The target is an HTH gntR-type domain-containing protein from unclassified Candidatus Omnitrophota, possibly a single domain of it.

Target sequence: MINFSIKFQSGVPIYEQIIYAVKKAIVSEQLRPGDTFPSVRELSKDLRINPNTAQKVIAHLVREKLLIIKPGIGSVVSELKEATDLQRKEILDTEIEKLVVEAKRLLINKKEVIDAVKSHWNLDNEE

Starting minibinder sequence: SERIEEIIREFADNKAEMLKDFREDMKKNPGGEEAETTILLYEYNMDDLLEYYLEKLEEELESQ

Co-folded model of the target and the binder:
């Protein structure tokens, strides 16, 4: 049984939506370190998705070190770890630069971007 | 039956794609602990794929 929920939107690959939902569940502690993660079979049944999509989701999350494989058990939620140098560069240099360029192109000012970041960062505190 | 043949074909197609993904992941994670993790991951996922299609097959046979 799945411990998180997701509503699929058209126009976005299902694989990406599931990965994002899982990441949100982990950072919000709906999925906690040590929790057993649903198998390919369980994901496929509960989310009504193709087993290959479910497999790709699990493989991606293991590659990102968000899940670990425990022999005899299956996929288990891992502890959050500090960003590697590469992960840090991707977020703080590459993705932030993309966001800033697009915001400037659309004439969104710096204050609006900063306020939006603060809002999303603090959403978990409003539970 | 046509339904059973379809289930078997789906299993074969999904298995083939999972093996393709396994080969790709082994190329990306060729060394040490990462390679061991990849092998374990696909062992469990392949077992689950089989269980998923066995269940579908059993349900179809019970409905006939």
């Amino acid at each position: 049984m799945i411990n998180f929920s997701i509503k699929f939107q058209s126009g976005v690959p299902i694989y990406e939506q599931i990965i994002y939902a899982v990441k949100k569940a982990i950072v919000s502690e709906q999925l906690r370190p040590g929790d057993t993660f649903p198998s390919v079979r369980e994901l496929s049944k509960d989310l009504r998705i193709n087993p290959n999509t479910a497999q790709k989701v699990i493989a991606h999350l293991v590659r990102e070190k968000l899940l670990i494989i425990k022999p005899g058990i299956g996929s288990v939620v891992s502890e959050l770890k500090e960003a590697t140098d590469l992960q840090r560069k991707e977020i703080l240099d590459t993705e932030i630069e993309k966001l800033v360029v697009e915001a400037k192109r659309l004439l969104i000012n710096k204050k609006e971007v900063i306020d939006a970041v603060k809002s999303h960062w603090n959403l978990d505190n409003e539970e | 039956s046509e339904r059973i043949e379809e289930i078997i074909r789906e299993f074969a197609d999904n298995k083939a794609e999972m093996l393709k993904d396994f080969r790709e992941d082994m190329k990306k994670n060729p060394g040490g602990e990462e390679a061991e993790t990849t092998i374990l991951l696909y062992e469990y996922n392949m077992d689950d794929l089989l269980e998923y299609y066995l269940e579908k097959l059993e349900e179809e046979l019970e409905s006939q």

All structures and effects described here are computed predictions, and none has been tested by experiment.

Round 1 tries D21E, E51R and Y52R; predicted binding to the target drops sharply. In the starting binder, Y52 lies against target R41, S44 and P51, while D21 grazes target Q55 and K56 and E51 grazes target R41. The variant has no reliable docking position. Two new arginines beside target R41 plausibly cause repulsion, and the aromatic packing would also be lost, but the swaps cannot be judged separately.

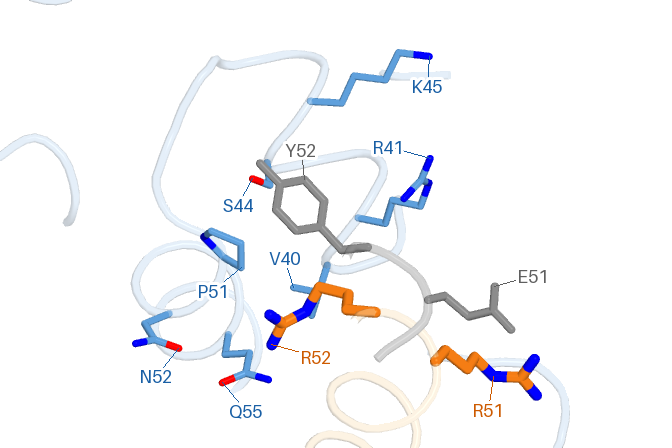
Binder swaps Y52R and E51R near target R41, S44, K45 and P51, with old side chains in gray, new ones in orange and target residues in blue. These views use one predicted model apiece and draw its polar contacts as dashes; a bond that most other predictions lack is treated as absent in the text.

In round 2, modelled engagement of the target by the E34Y, L49F, Y52R variant wanes. The swaps alter binder residues that form a salt bridge with target K65 (E34), touch target P51 (L49) and cover the patch around target R41 (Y52). Again the binder cannot be placed with confidence. Y52R is common to both rounds, which makes it a suspect without isolating it.

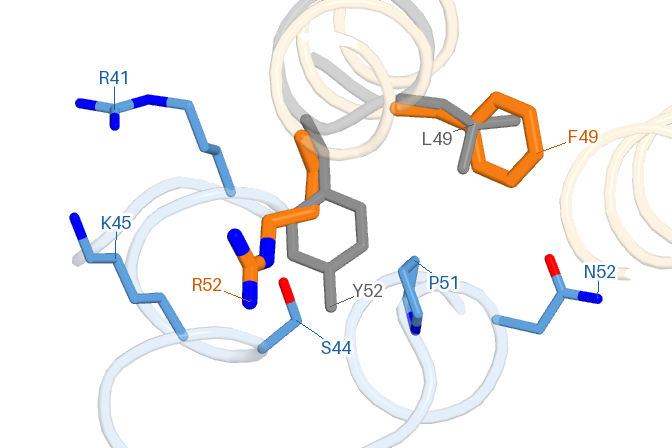
Binder swaps Y52R and L49F beside target R41, S44, K45, P51 and N52.

For round 3, N14S with E34K, the predicted outcome is essentially no change in affinity. On binder helix 1, serine keeps a hydrogen bond to target N52 but loses the asparagine's packing and its bond to that residue's backbone. On helix 2, the charge reversal removes the salt bridge to target K65. These contacts appear dispensable, and the starting design remains the running best.

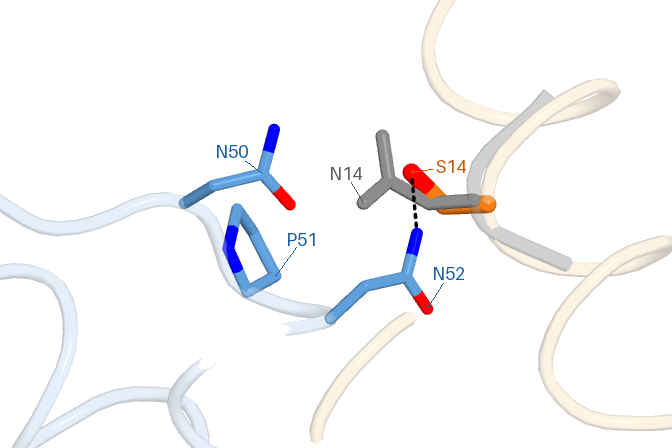
Binder swap N14S beside target N50, P51 and N52.

Round 4 tries E2D; binding holds about steady in the model. Neither side chain at this position near the binder's N-terminus makes lasting contact with the target, and the charge is conserved. The swap is not kept.

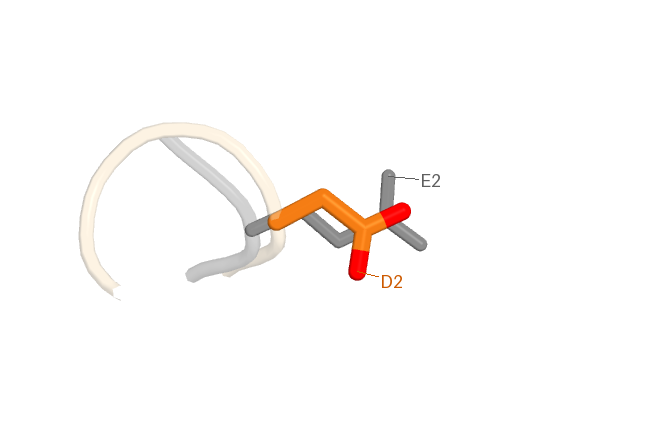
Binder swap E2D, with no target residue near enough to be drawn.

In round 5, predicted engagement by the E17K variant weakens. Binder E17, on helix 1, hydrogen-bonds to target N52 and forms a salt bridge with target K56. Lysine still rests against N52 but makes neither polar contact. Replacing an attractive charge pair with like charges probably explains the loss.

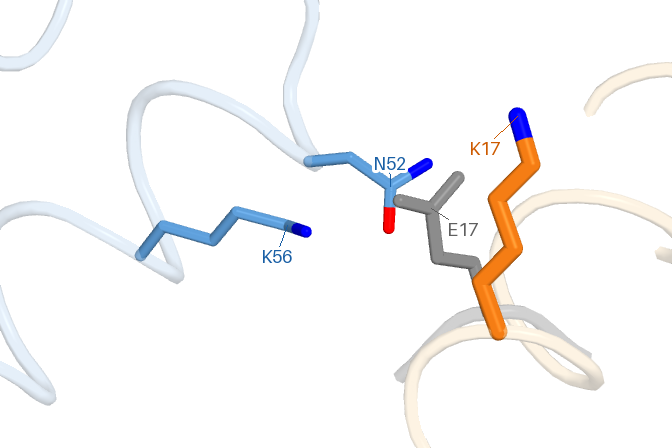
Binder swap E17K facing target N52 and K56.

For round 6, Y42S, the predicted outcome is a loss of affinity. Binder Y42, on helix 2, hydrogen-bonds to target Q55, whereas serine makes no stable contact. It retains a hydroxyl but is presumably too short to reach, and the missing ring may also leave the binder less well packed.

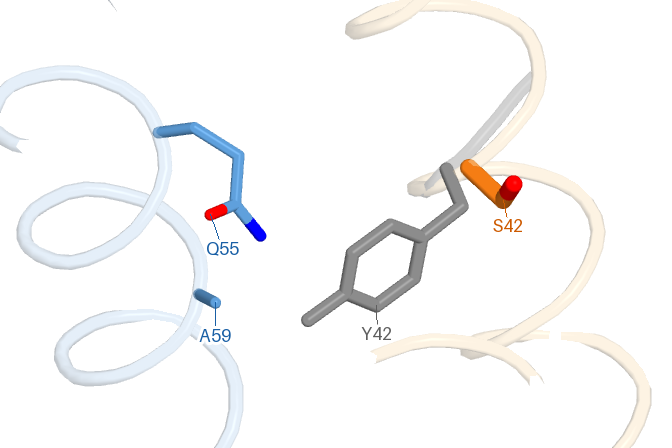
Binder swap Y42S near target Q55 and A59.

Round 7 tries N45Q and Y52S; modelled binding falls steeply. Binder N45 sits against target V40 and Q55, and Y52 against target R41, S44 and P51. No dependable complex emerges for the variant. Glutamine may crowd the first site and serine may leave the second uncovered, with either or both responsible.

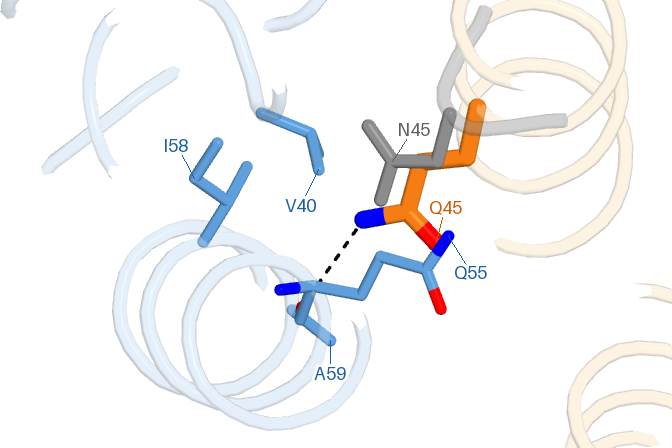
Binder swap N45Q among target V40, Q55, I58 and A59.

In round 8, computed engagement by the K28A, E55D, K56E variant strengthens. Binder D55 preserves the glutamate's salt bridges to target R41 and K45 and adds packing against K45. Binder position 56, previously out of contact, now brushes K45, while position 28 stays clear of the target. A more acidic helix 2 should suit this basic patch, although no swap can be credited alone. All three are carried into the new running best.

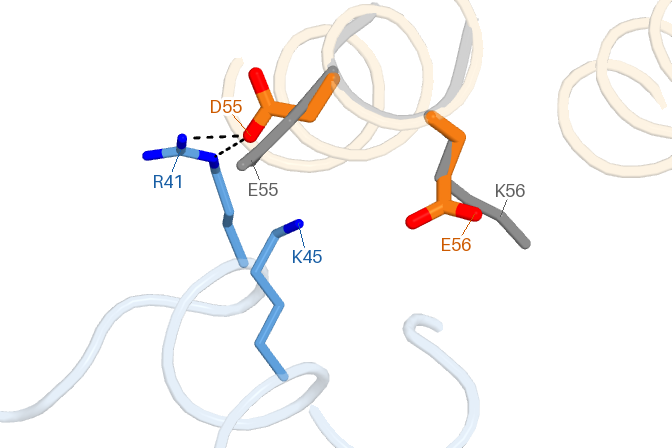
Binder swaps E55D and K56E opposite target R41 and K45.

For round 9, M18L with L49M, the predicted outcome is a gain of affinity. Each binder position keeps its partner, 18 against target Q55 and 49 against target P51. Nearby, binder N14 moves its hydrogen bond from target N52 to N50, and binder D21 gains one to target Q55 as binder Y42 loses contact with it. The hydrophobic pair may seat the helices better, but the contacts offer no clear cause. Both swaps join the running best.

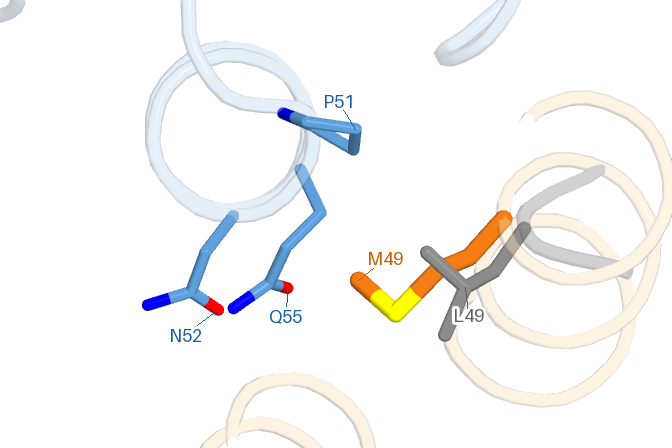
Binder swap L49M beside target P51, N52 and Q55.

Round 10 tries E2D, L18F and K20R; predicted binding drops. Of these binder positions only 18 touches the target, with phenylalanine meeting target Q55 as leucine does. Binder D21 loses its hydrogen bond to Q55 and its salt bridge to target K56, while binder N14 and Y42 regain bonds to target N52 and Q55, respectively. The larger ring may displace helix 1, though it is not tested alone.

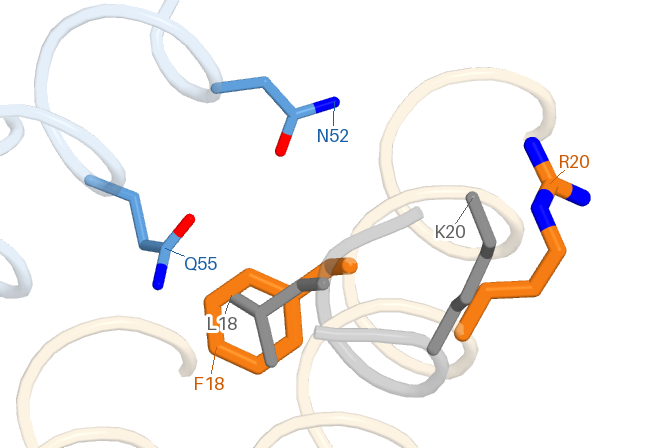
Binder swaps L18F and K20R near target N52 and Q55.

In round 11, modelled engagement by the E10I variant falls off markedly. Binder E10, on helix 1, only skims target N50 and P51, and isoleucine makes no lasting contact. Hydrogen bonds shift as well: binder N14 returns from target N50 to N52, and Y42 replaces D21 as the binder's partner for target Q55. These modest changes do not account for so large an effect.

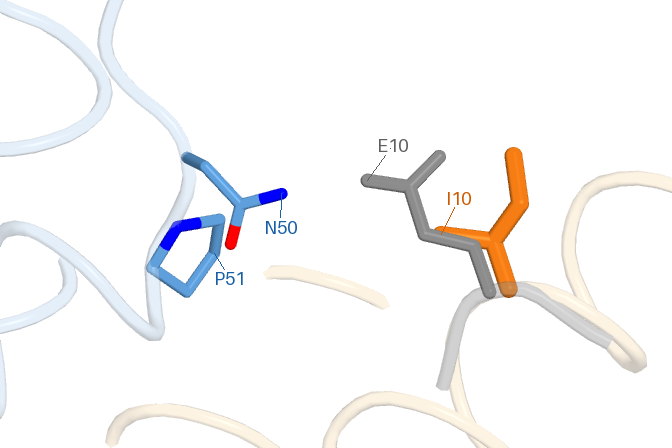
Binder swap E10I near target N50 and P51.

For round 12, D48G, the predicted outcome is higher affinity. Binder D48, on helix 2, presses on target V40 and hydrogen-bonds to its backbone; glycine only lightly touches V40 and R41. Binder L41 trades target I69 for I58, and binder Y44 gains packing on target S39 and I58 while losing a bond to the backbone of target G72. Glycine usually destabilizes helices, but removing this side chain may allow a closer fit or avoid burying a charge. D48G enters the running best.

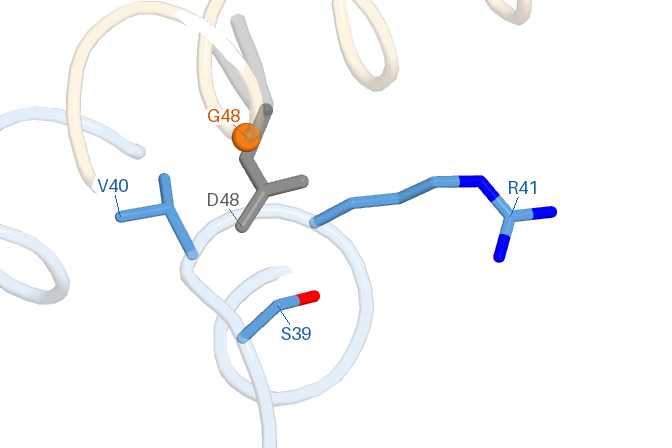
Binder swap D48G against target S39, V40 and R41.

Round 13 tries L41T, M49A and Y52L; computed binding drops sharply. Binder L41 packs against target I58, A59 and V62, of which threonine reaches only A59. Alanine at binder position 49 gives up target P51 and only grazes V40 and Q55, and leucine at 52 loses target S44. The salt bridge from binder E34 to target K65 also disappears. Shrinking these side chains together probably leaves the interface underfilled.

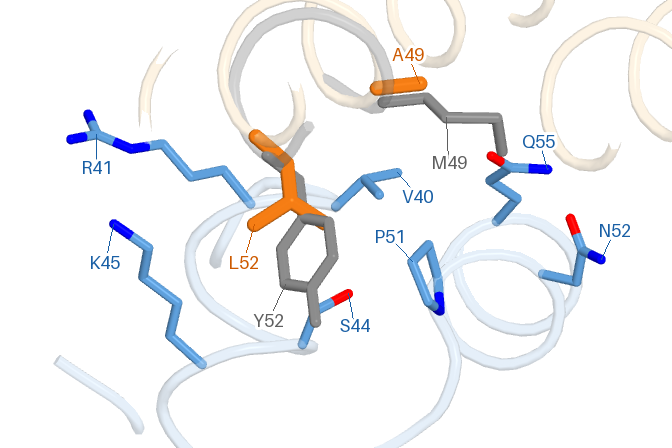
Binder swaps Y52L and M49A near target V40, R41, S44, K45, P51 and Q55.

In round 14, predicted engagement by the L41D variant weakens greatly. The binder's leucine occupies the nonpolar surface of target I58, A59 and V62, and with aspartate there the complex has no trustworthy arrangement. This lone swap suggests that the site needs hydrophobic bulk and cannot compensate for a buried carboxylate.

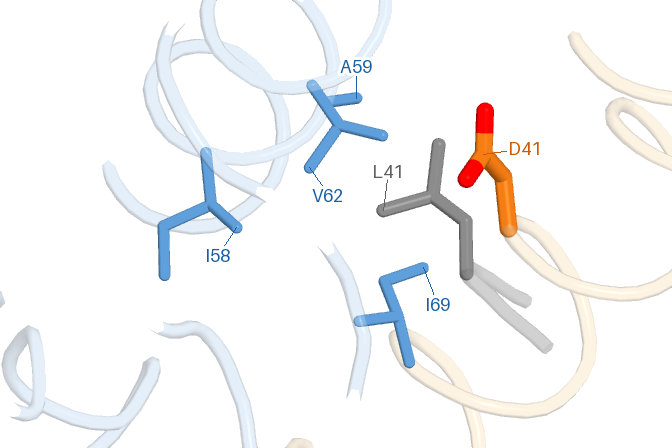
Binder swap L41D facing target I58, A59, V62 and I69.

For round 15, E51V, Y52W and D55Q, the predicted outcome is lower affinity. Binder W52 touches the same target residues as the tyrosine, but V51 largely withdraws from target R41. Binder Q55 keeps only a hydrogen bond to R41 in place of salt bridges to R41 and K45, and binder E56 and E59 lose their bridges to K45 too. Despite new hydrogen bonds elsewhere, weaker charge pairing is a likely cause.

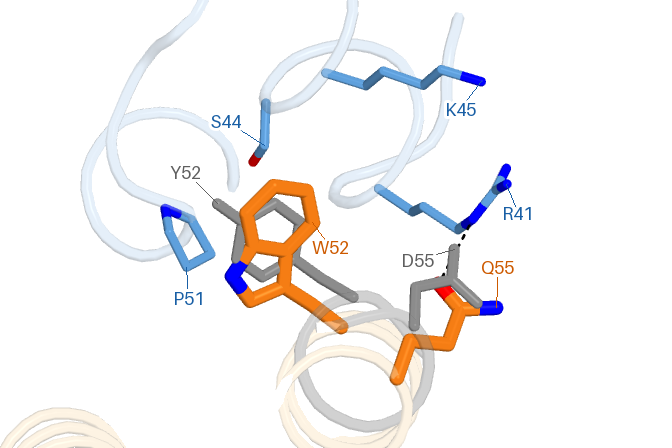
Binder swaps Y52W and D55Q beside target R41, S44, K45 and P51.

Round 16 tries E34F, Y44K and G48M; modelled binding falls steeply. In the running best, binder Y44 packs against target S39, I58, I69, G74 and S75 and hydrogen-bonds to S75. Binder G48 lies close to target V40, and E34 pairs with target K65. The variant cannot be positioned reliably. Losing the ring and restoring bulk at 48 are both plausible causes, whereas round 3 suggests the salt bridge matters less.

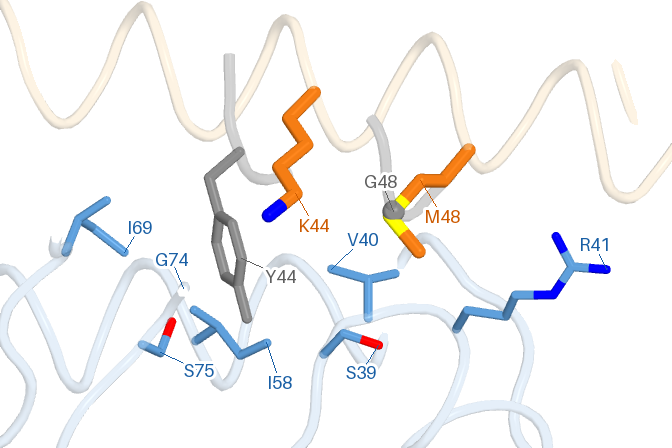
Binder swaps Y44K and G48M near target S39, V40, I58, I69, G74 and S75.

In round 17, predicted engagement by the K27R, L61I variant persists about unchanged. Both swaps are conservative, and neither binder position holds contact with the target before or after. Contacts made by binder N14, L41, Y44 and M49 shift with no clear net effect, and the swaps are not kept.

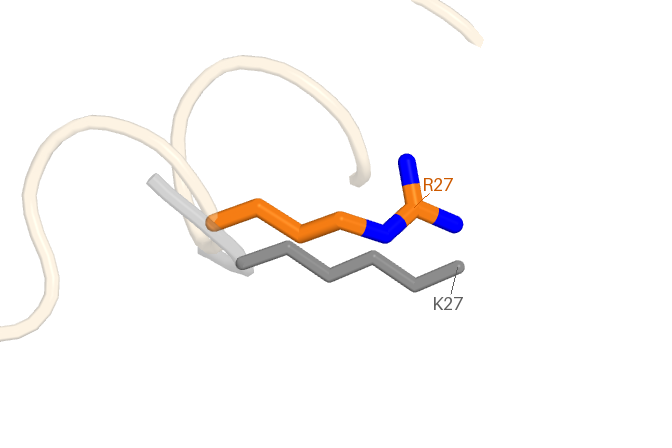
Binder swap K27R, with no target residue within drawing range.

The best design overall comes from round 12 and carries M18L, K28A, D48G, L49M, E55D and K56E. It has a confidently modelled interface and is predicted to bind far better than the starting design.

Final sequence: SERIEEIIREFADNKAELLKDFREDMKANPGGEEAETTILLYEYNMDGMLEYYLDELEEELESQ

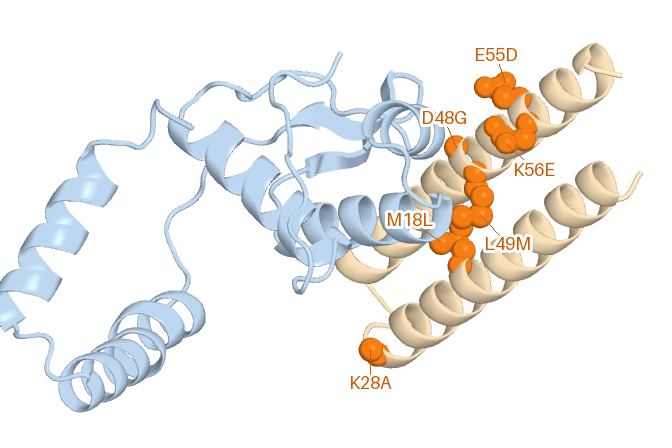
The whole final complex, with the target in pale blue, the binder in pale orange and side chains that differ from the start as orange spheres.

The predictions favor a binder whose helix 2 supplies nonpolar packing and acidic partners. Binder position 41 calls for a hydrophobic side chain such as leucine against target I58, A59 and V62, and position 48 fares best as glycine beside target V40. Combined swaps give less direct support for binder Y44 near the target's I69 and S75 strands, N45 against target V40 and Q55, M49 and Y52 around target P51, and acids at 55 and 56 which, with E59, face target R41 and K45. Binder Y42 is favored over serine, although its bond to target Q55 is absent from the final design.

On helix 1, the predictions favor binder E17 opposite target K56, glutamate over isoleucine at position 10 and, tentatively, leucine at 18 against target Q55. The salt bridge to target K65 appears optional. They disfavor positive charges facing the target's basic residues, a carboxylate on its hydrophobic patch, and smaller replacements for the side chains that cover that patch and target P51.